# A nanobody against a bacterial DUF448 domain-containing protein

The nanobody covers a mixed surface on this bacterial DUF448 domain-containing protein, where hydrophobic side chains from helices and a strand lie next to loops carrying lysine, asparagine and tyrosine. Every structure and binding effect described here is computed, not measured.

Target sequence: MLATAAKPLKKRSTGPLRTCLACHAKKAKNDLCRFAVTREGVLVLDKAYRLDGRGAYACLDSACIQRLLRNTKKLHKAFRRQNLKVSEDLHAIFRSGE

Starting nanobody: QVQLVESGGGLVQAGDSLRLSCAASGRNFDYYNMGWFRQALGKEREFVAVIRITRGVTYYTDSVKGRFTISRDNAKNTVYLQMNSLKPEDTAVYYCARTRRVITTSDFSESDYAYWGQGTQVTVSS

Computed backbone of the complex, before any changes:
Amino acid sequence: MLATAAKPLKKRSTGPLRTCLACHAKKAKNDLCRFAVTREGVLVLDKAYRLDGRGAYACLDSACIQRLLRNTKKLHKAFRRQNLKVSEDLHAIFRSGE
Amino acid sequence: QVQLVESGGGLVQAGDSLRLSCAASGRNFDYYNMGWFRQALGKEREFVAVIRITRGVTYYTDSVKGRFTISRDNAKNTVYLQMNSLKPEDTAVYYCARTRRVITTSDFSESDYAYWGQGTQVTVSS
């Protein structure tokens, strides 16, 4: 086997840590994904970290994300909204293994 | 159902630049990490670069750092590899690949990828 450990060229975390809402690990933003809510109350993945308003964070791991997406009480609390929708399409993405 | 097609390879001189493209078909392109691997004649395929889905986080193998840049255009379902200051040692078939899982940090090994392009030849002469 050839050498396996390509050394990543990455900038370790600048800025404050955020907490994964599913597992409570504290990580830099580059190690988390961010969710935001549209004006219509729909939860979306904010891939570029550019959407306005409050964010909820989860580990870059499907299990954490699935747990977050199913936990409506935590989502309502995090976004201070009762009219929050998680689309079927968003759920389906993280249930798919391939 | 998922197809990856590389293009942009060719024969160039040492010091030149090339830009590889990888057109992806299939749903949910923007939820998968995309990587480039390369295979030189007589060698095993090796990791070159990966771009993740959030914040555009990228990683590179040491031998290409500072010379290669991976990028993606989610609107066009396309991944690019900009290769600058090419060396004869960069001669290889370059493969685009998509990770098996959505949103993963397991993306440095060949086995982390489920879909592969057919490859595009890059030949760098001195």

Residues are numbered sequentially along each chain, without an antibody numbering scheme. Each trial is built on and compared with the current lead, initially the starting nanobody.

## CDR1 and the surface around target Ile93 and Lys47

Trial 1 is p.Asn28Ile + p.Arg100His. In CDR1, Asn28 rests on target Ile93, while Arg100 in CDR3 only grazes target Gly97. The pair ranks lower and is dropped. Ile28 still meets Ile93 and His100 brushes target Glu98, so the contacts do not show which replacement is responsible.

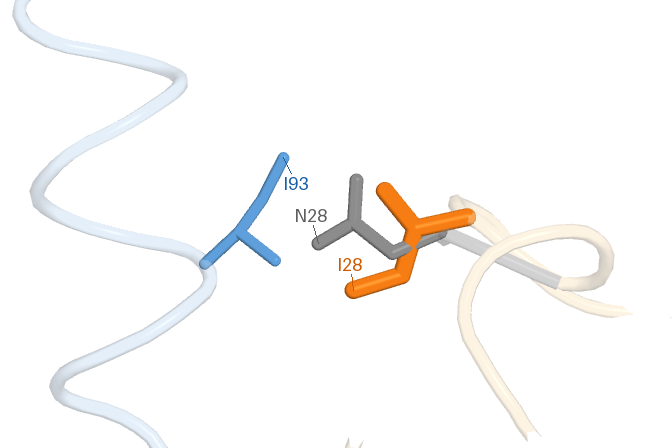
Close-up of p.Asn28Ile beside target Ile93, with the old side chain gray, the new one orange and target residues blue. Dashes in these pictures mark polar contacts in a single prediction; only those that persist from model to model count as bonds in the text.

Trial 2, p.Asn28Phe, changes the same neighbor of target Ile93 on its own. It is predicted to bind more tightly and becomes the current lead. The pose shifts, and Phe28 lies across target Asp89, Ala92 and Ile93, while binder Tyr31 also reaches Asp89. A broad ring probably covers this helical surface better than a small polar amide.

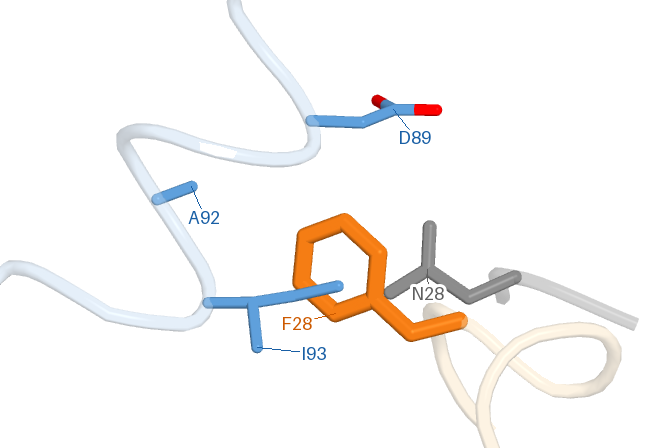
The p.Asn28Phe replacement with target Asp89, Ala92 and Ile93.

Trial 3, p.Asp30Leu, replaces the binder's salt-bridge partner for target Lys47. It comes out far behind in the prediction. Leu30 still touches the lysine, but the salt bridge is gone and the pose moves. A hydrophobic side chain seems a poor neighbor for that positive charge.

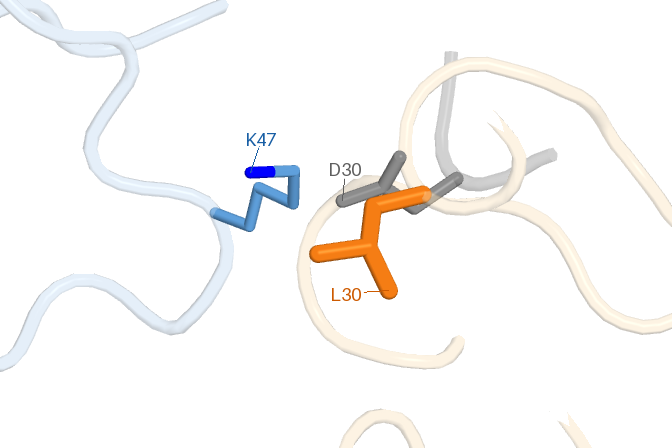
The p.Asp30Leu replacement beside target Lys47.

In trial 4, p.Tyr31Leu removes a ring that contacts target Leu45, Lys47, Asp89 and Ile93. By the model, this design is much less likely to bind. No reliable pose emerges, perhaps because leucine lacks the reach and the hydroxyl to serve both the nonpolar and the charged residues here.

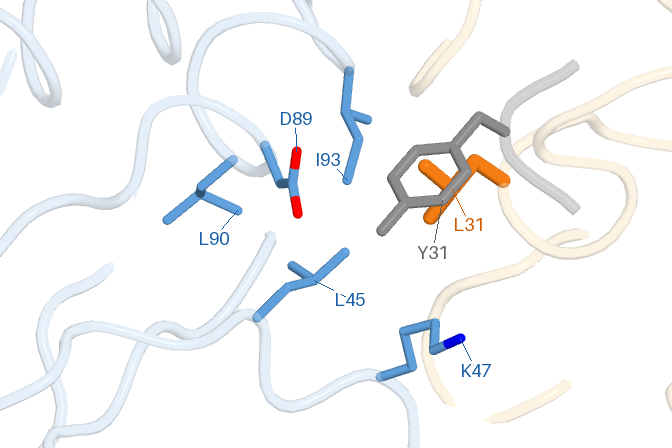
The p.Tyr31Leu replacement among target Leu45, Lys47, Asp89, Leu90 and Ile93.

## The rim and the neighboring contacts

Trial 5, p.Thr58Val, alters a CDR2 residue that only skims target Lys7. The replacement is predicted to be tolerated, with no real gain, and is not kept. Val58 makes no lasting target contact, although the pose shifts and binder Ile53 reaches target Leu60. Valine's similarity in shape to threonine may explain the neutral result.

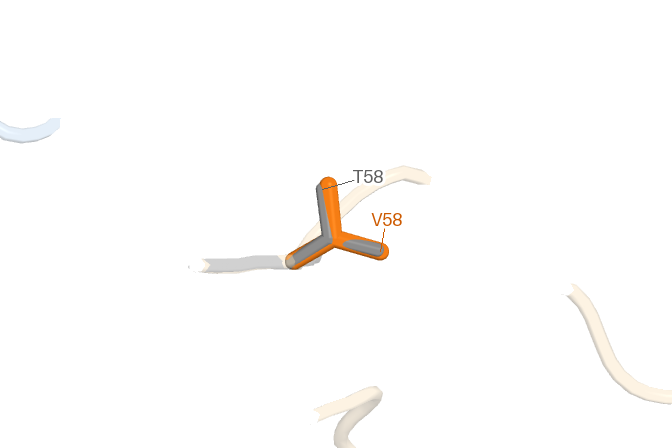
The p.Thr58Val replacement, with the old binder laid onto the new pose and no target residue close enough to draw.

Trial 6 tries p.Thr58Ile at the same position near target Lys7. This design ranks lower. Ile58 also stays clear of the target, but nearby contacts rearrange, with binder Thr54 leaving target Cys33 and binder Val57 leaving target Asn30. The extra bulk may disturb CDR2 indirectly.

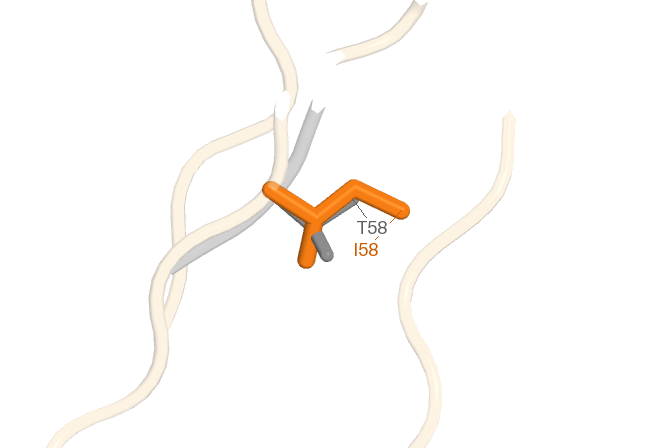
The p.Thr58Ile replacement, with the old binder overlaid on the new pose and no target residue near enough to show.

Trial 7 combines p.Tyr31His + p.Val102Ala. Tyr31 spans target Leu45, Lys47, Asp89 and Ile93, and Val102 sits against target Ile93 and Phe94. The design is predicted to bind more weakly. In a shifted pose, His31 retains only Asp89 and Ile93, and Ala102 only Phe94. Both smaller side chains cover less of the target, so either could account for the loss.

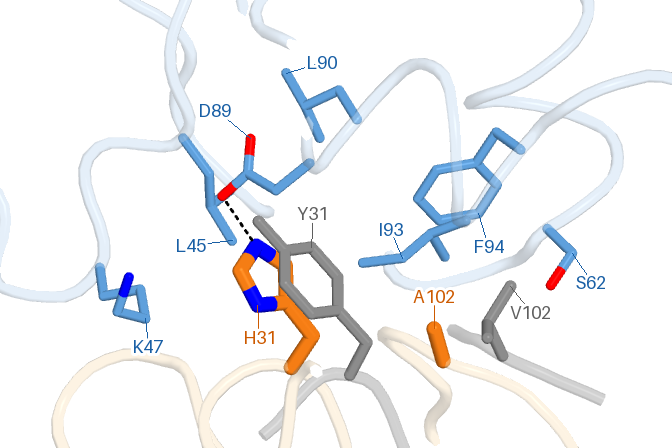
The p.Tyr31His + p.Val102Ala pair with target Leu45, Lys47, Asp89, Ile93, Phe94 and their neighbors.

Trial 8, p.Arg27Phe, changes a CDR1 residue in glancing contact with target Ala92. It is predicted to be severely damaging. Phe27 finds no stable partner, the pose moves, and binder Phe28 loses target Asp89 and Ala92, while Tyr31 also leaves Asp89. The new ring may unsettle how its neighbors sit on the helix.

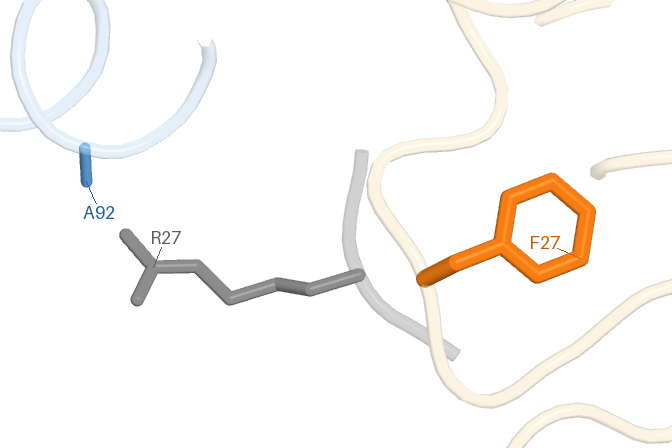
The p.Arg27Phe replacement near target Ala92.

Trial 9 is p.Arg55Leu + p.Thr104Ala. Arg55 hydrogen-bonds to target Asn30, leans on target Tyr49 and forms a backbone hydrogen bond with target Lys47, whereas Thr104 hardly reaches target Leu60. The pair comes out behind in the prediction. Leu55 keeps the backbone bond and lies against target Lys29 and Tyr49, but loses the bond to Asn30. Ala104 has no persistent contact, and the pose shifts. The cost cannot be assigned to either replacement.

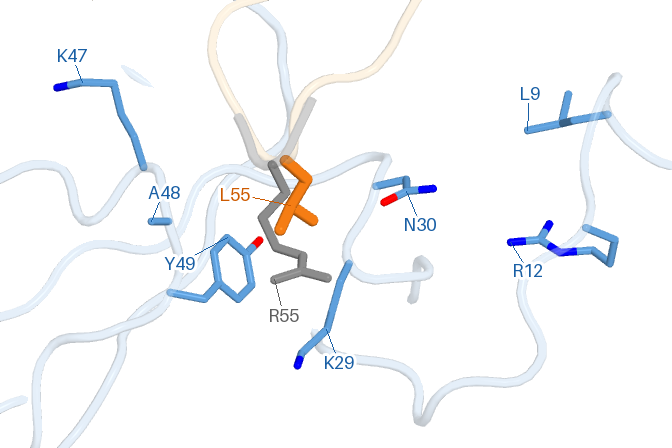
The p.Arg55Leu replacement with target Lys29, Asn30, Lys47, Tyr49 and nearby residues.

## CDR3 and the pocket at target Leu60, Ile65 and Phe94

Trial 10, p.Ile103Tyr, changes the residue nestled against target Leu60, Ile65 and Phe94, whose backbone hydrogen-bonds to that of target Asp61 and Ser62. The design ranks far lower. The model cannot place it with confidence, possibly because the tyrosine hydroxyl would be buried among nonpolar side chains without a partner.

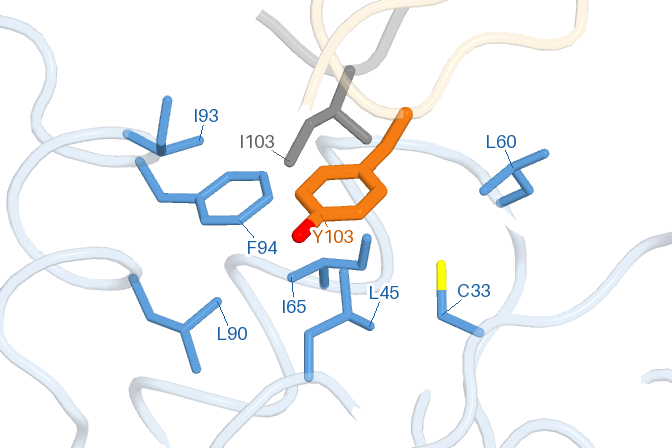
The p.Ile103Tyr replacement with target Cys33, Leu45, Leu60, Ile65, Phe94 and their neighbors.

Trial 11 puts p.Ile103Phe into the same pocket of target Leu60, Ile65 and Phe94. This is predicted to be advantageous and becomes the current lead, with Phe28 carried forward. Phe103 keeps those contacts and both backbone bonds, and adds packing against target Cys33, Asp61 and Ser62. The ring probably fills the pocket more completely than isoleucine. Since tyrosine differs only by its hydroxyl, the site appears to accept bulk as long as it is nonpolar.

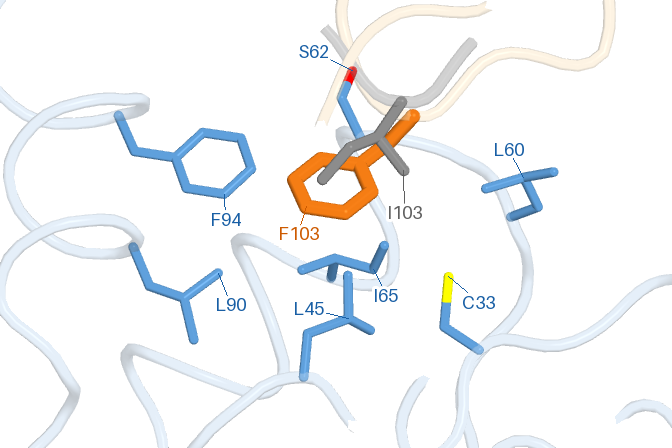
The p.Ile103Phe replacement with target Cys33, Leu60, Ser62, Ile65, Phe94 and their neighbors.

## CDR2 at the target Lys47 loop, and the flanking CDRs

Trial 12 is p.Ile53Met + p.Arg55Gly. Ile53 touches target Leu60, while Arg55 contacts target Lys29 and Tyr49, hydrogen-bonds to target Asn30 and pairs with the backbone of target Lys47. The design is more likely to bind, by the model, and both replacements join the current lead. Met53 stretches across target Leu45, Lys47 and Leu60, and Gly55 retains only the backbone bond. Binder Arg52 and Thr54 gain hydrogen bonds to the backbones of target Asn30 and Lys47 respectively, although binder Asp30 loses its salt bridge. Flexible methionine may fit better, and glycine may let the loop settle closer, but neither is tested alone.

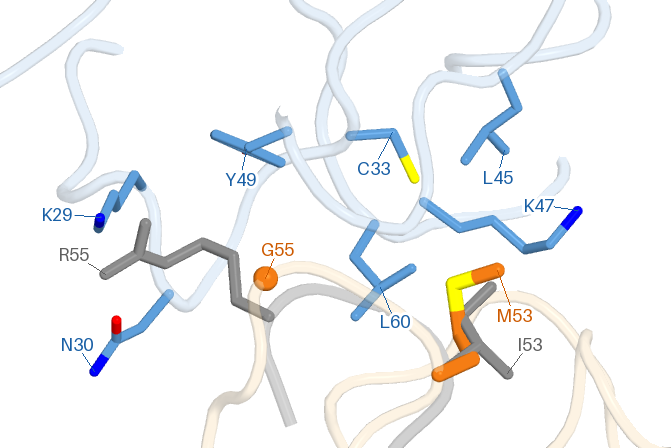
The p.Ile53Met + p.Arg55Gly pair with target Asn30, Leu45, Lys47, Tyr49, Leu60 and nearby residues.

Trial 13 introduces p.Thr54Tyr + p.Val102Phe. Thr54 lies against target Lys47 and hydrogen-bonds to its backbone, and Val102 now touches target Glu98. The design is predicted to bind much more weakly. Tyr54 makes extensive contacts, including hydrogen bonds to target Tyr49 and the backbones of target Arg34 and Asp46, while Phe102 meets target Ile93. However, the pose shifts, and binder Arg52 loses both its bond to target Asn30 and its salt bridge with target Asp31. One or both rings may win their contacts by displacing a better arrangement.

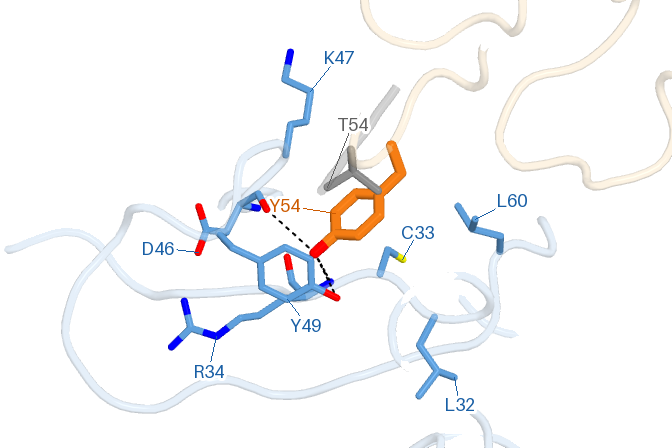
The p.Thr54Tyr replacement with target Cys33, Arg34, Asp46, Lys47, Tyr49, Leu60 and Leu32.

In trial 14, p.Asp30Pro + p.Tyr31Arg changes adjacent CDR1 residues. Asp30 touches target Lys47, and Tyr31 hydrogen-bonds to target Asp89 while resting on target Ile93. The pair is predicted to be highly damaging. No dependable pose is found. Proline could distort the loop, and arginine could be a poor substitute for the ring on Ile93.

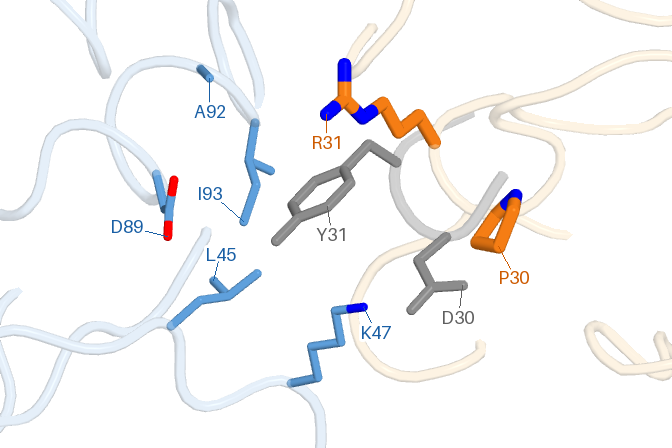
The p.Asp30Pro + p.Tyr31Arg pair with target Leu45, Lys47, Asp89, Ala92 and Ile93.

Trial 15 is p.Tyr32Asp + p.Thr104Phe. Tyr32 hydrogen-bonds to target Glu98, and Thr104 just brushes target Leu60. The prediction puts this design far behind, and its pose is unresolved. Asp32 might repel Glu98, or Phe104 might disturb CDR3, but the effects cannot be separated.

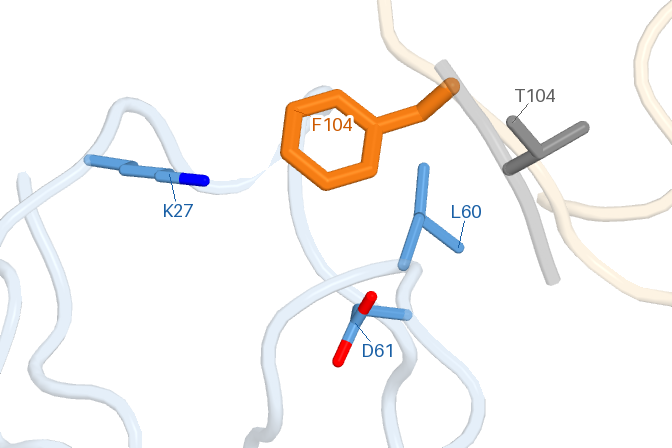
The p.Thr104Phe replacement near target Lys27, Leu60 and Asp61.

Trial 16, p.Thr104Trp, changes that marginal contact with target Leu60 alone. It ranks much lower. Trp104 still only grazes Leu60, and binder Thr105 loses target Asp31. These small changes do not explain so large a drop, though a bulky ring may strain the loop beside Phe103.

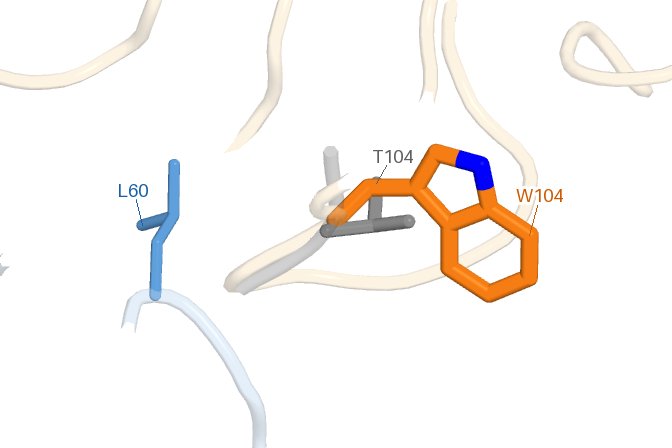
The p.Thr104Trp replacement beside target Leu60.

## The whole interface

The best design comes from trial 12 and carries p.Asn28Phe + p.Ile53Met + p.Arg55Gly + p.Ile103Phe. It ranks far higher than the starting nanobody, and its interface is predicted with confidence.

Final nanobody: QVQLVESGGGLVQAGDSLRLSCAASGRFFDYYNMGWFRQALGKEREFVAVIRMTGGVTYYTDSVKGRFTISRDNAKNTVYLQMNSLKPEDTAVYYCARTRRVFTTSDFSESDYAYWGQGTQVTVSS

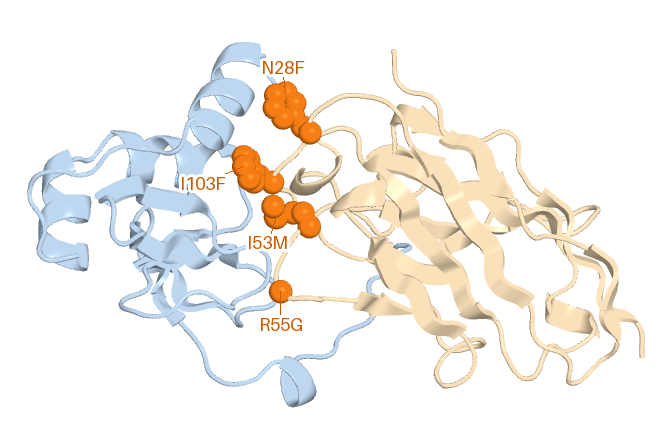
The final complex, with the target pale blue, the binder pale orange and the side chains that differ from the start as orange spheres.

The predictions favor phenylalanine at two binder positions: 103, in the pocket lined by target Leu45, Leu60, Ile65 and Phe94, and 28, over target Ala92 and Ile93. They also favor keeping Tyr31, whose ring and hydroxyl serve target Ile93 and Asp89, and Asp30 beside target Lys47, even though the final model lacks that salt bridge.

In CDR2, the favored combination is flexible, nonpolar Met53 with the small Thr54 and Gly55, both hydrogen-bonded to the target Lys47 backbone. Polar contacts complete the modelled interface, from binder Arg52 to target Asn30 and Asp31, and from binder Tyr32 to target Glu98.

The predictions argue against a hydroxyl-bearing ring at 103, leucine at 30 or 31, and large rings at 54 and 102 together. They also disfavor added hydrophobic bulk at rim positions 27, 58 and 104, where it finds little target surface to cover.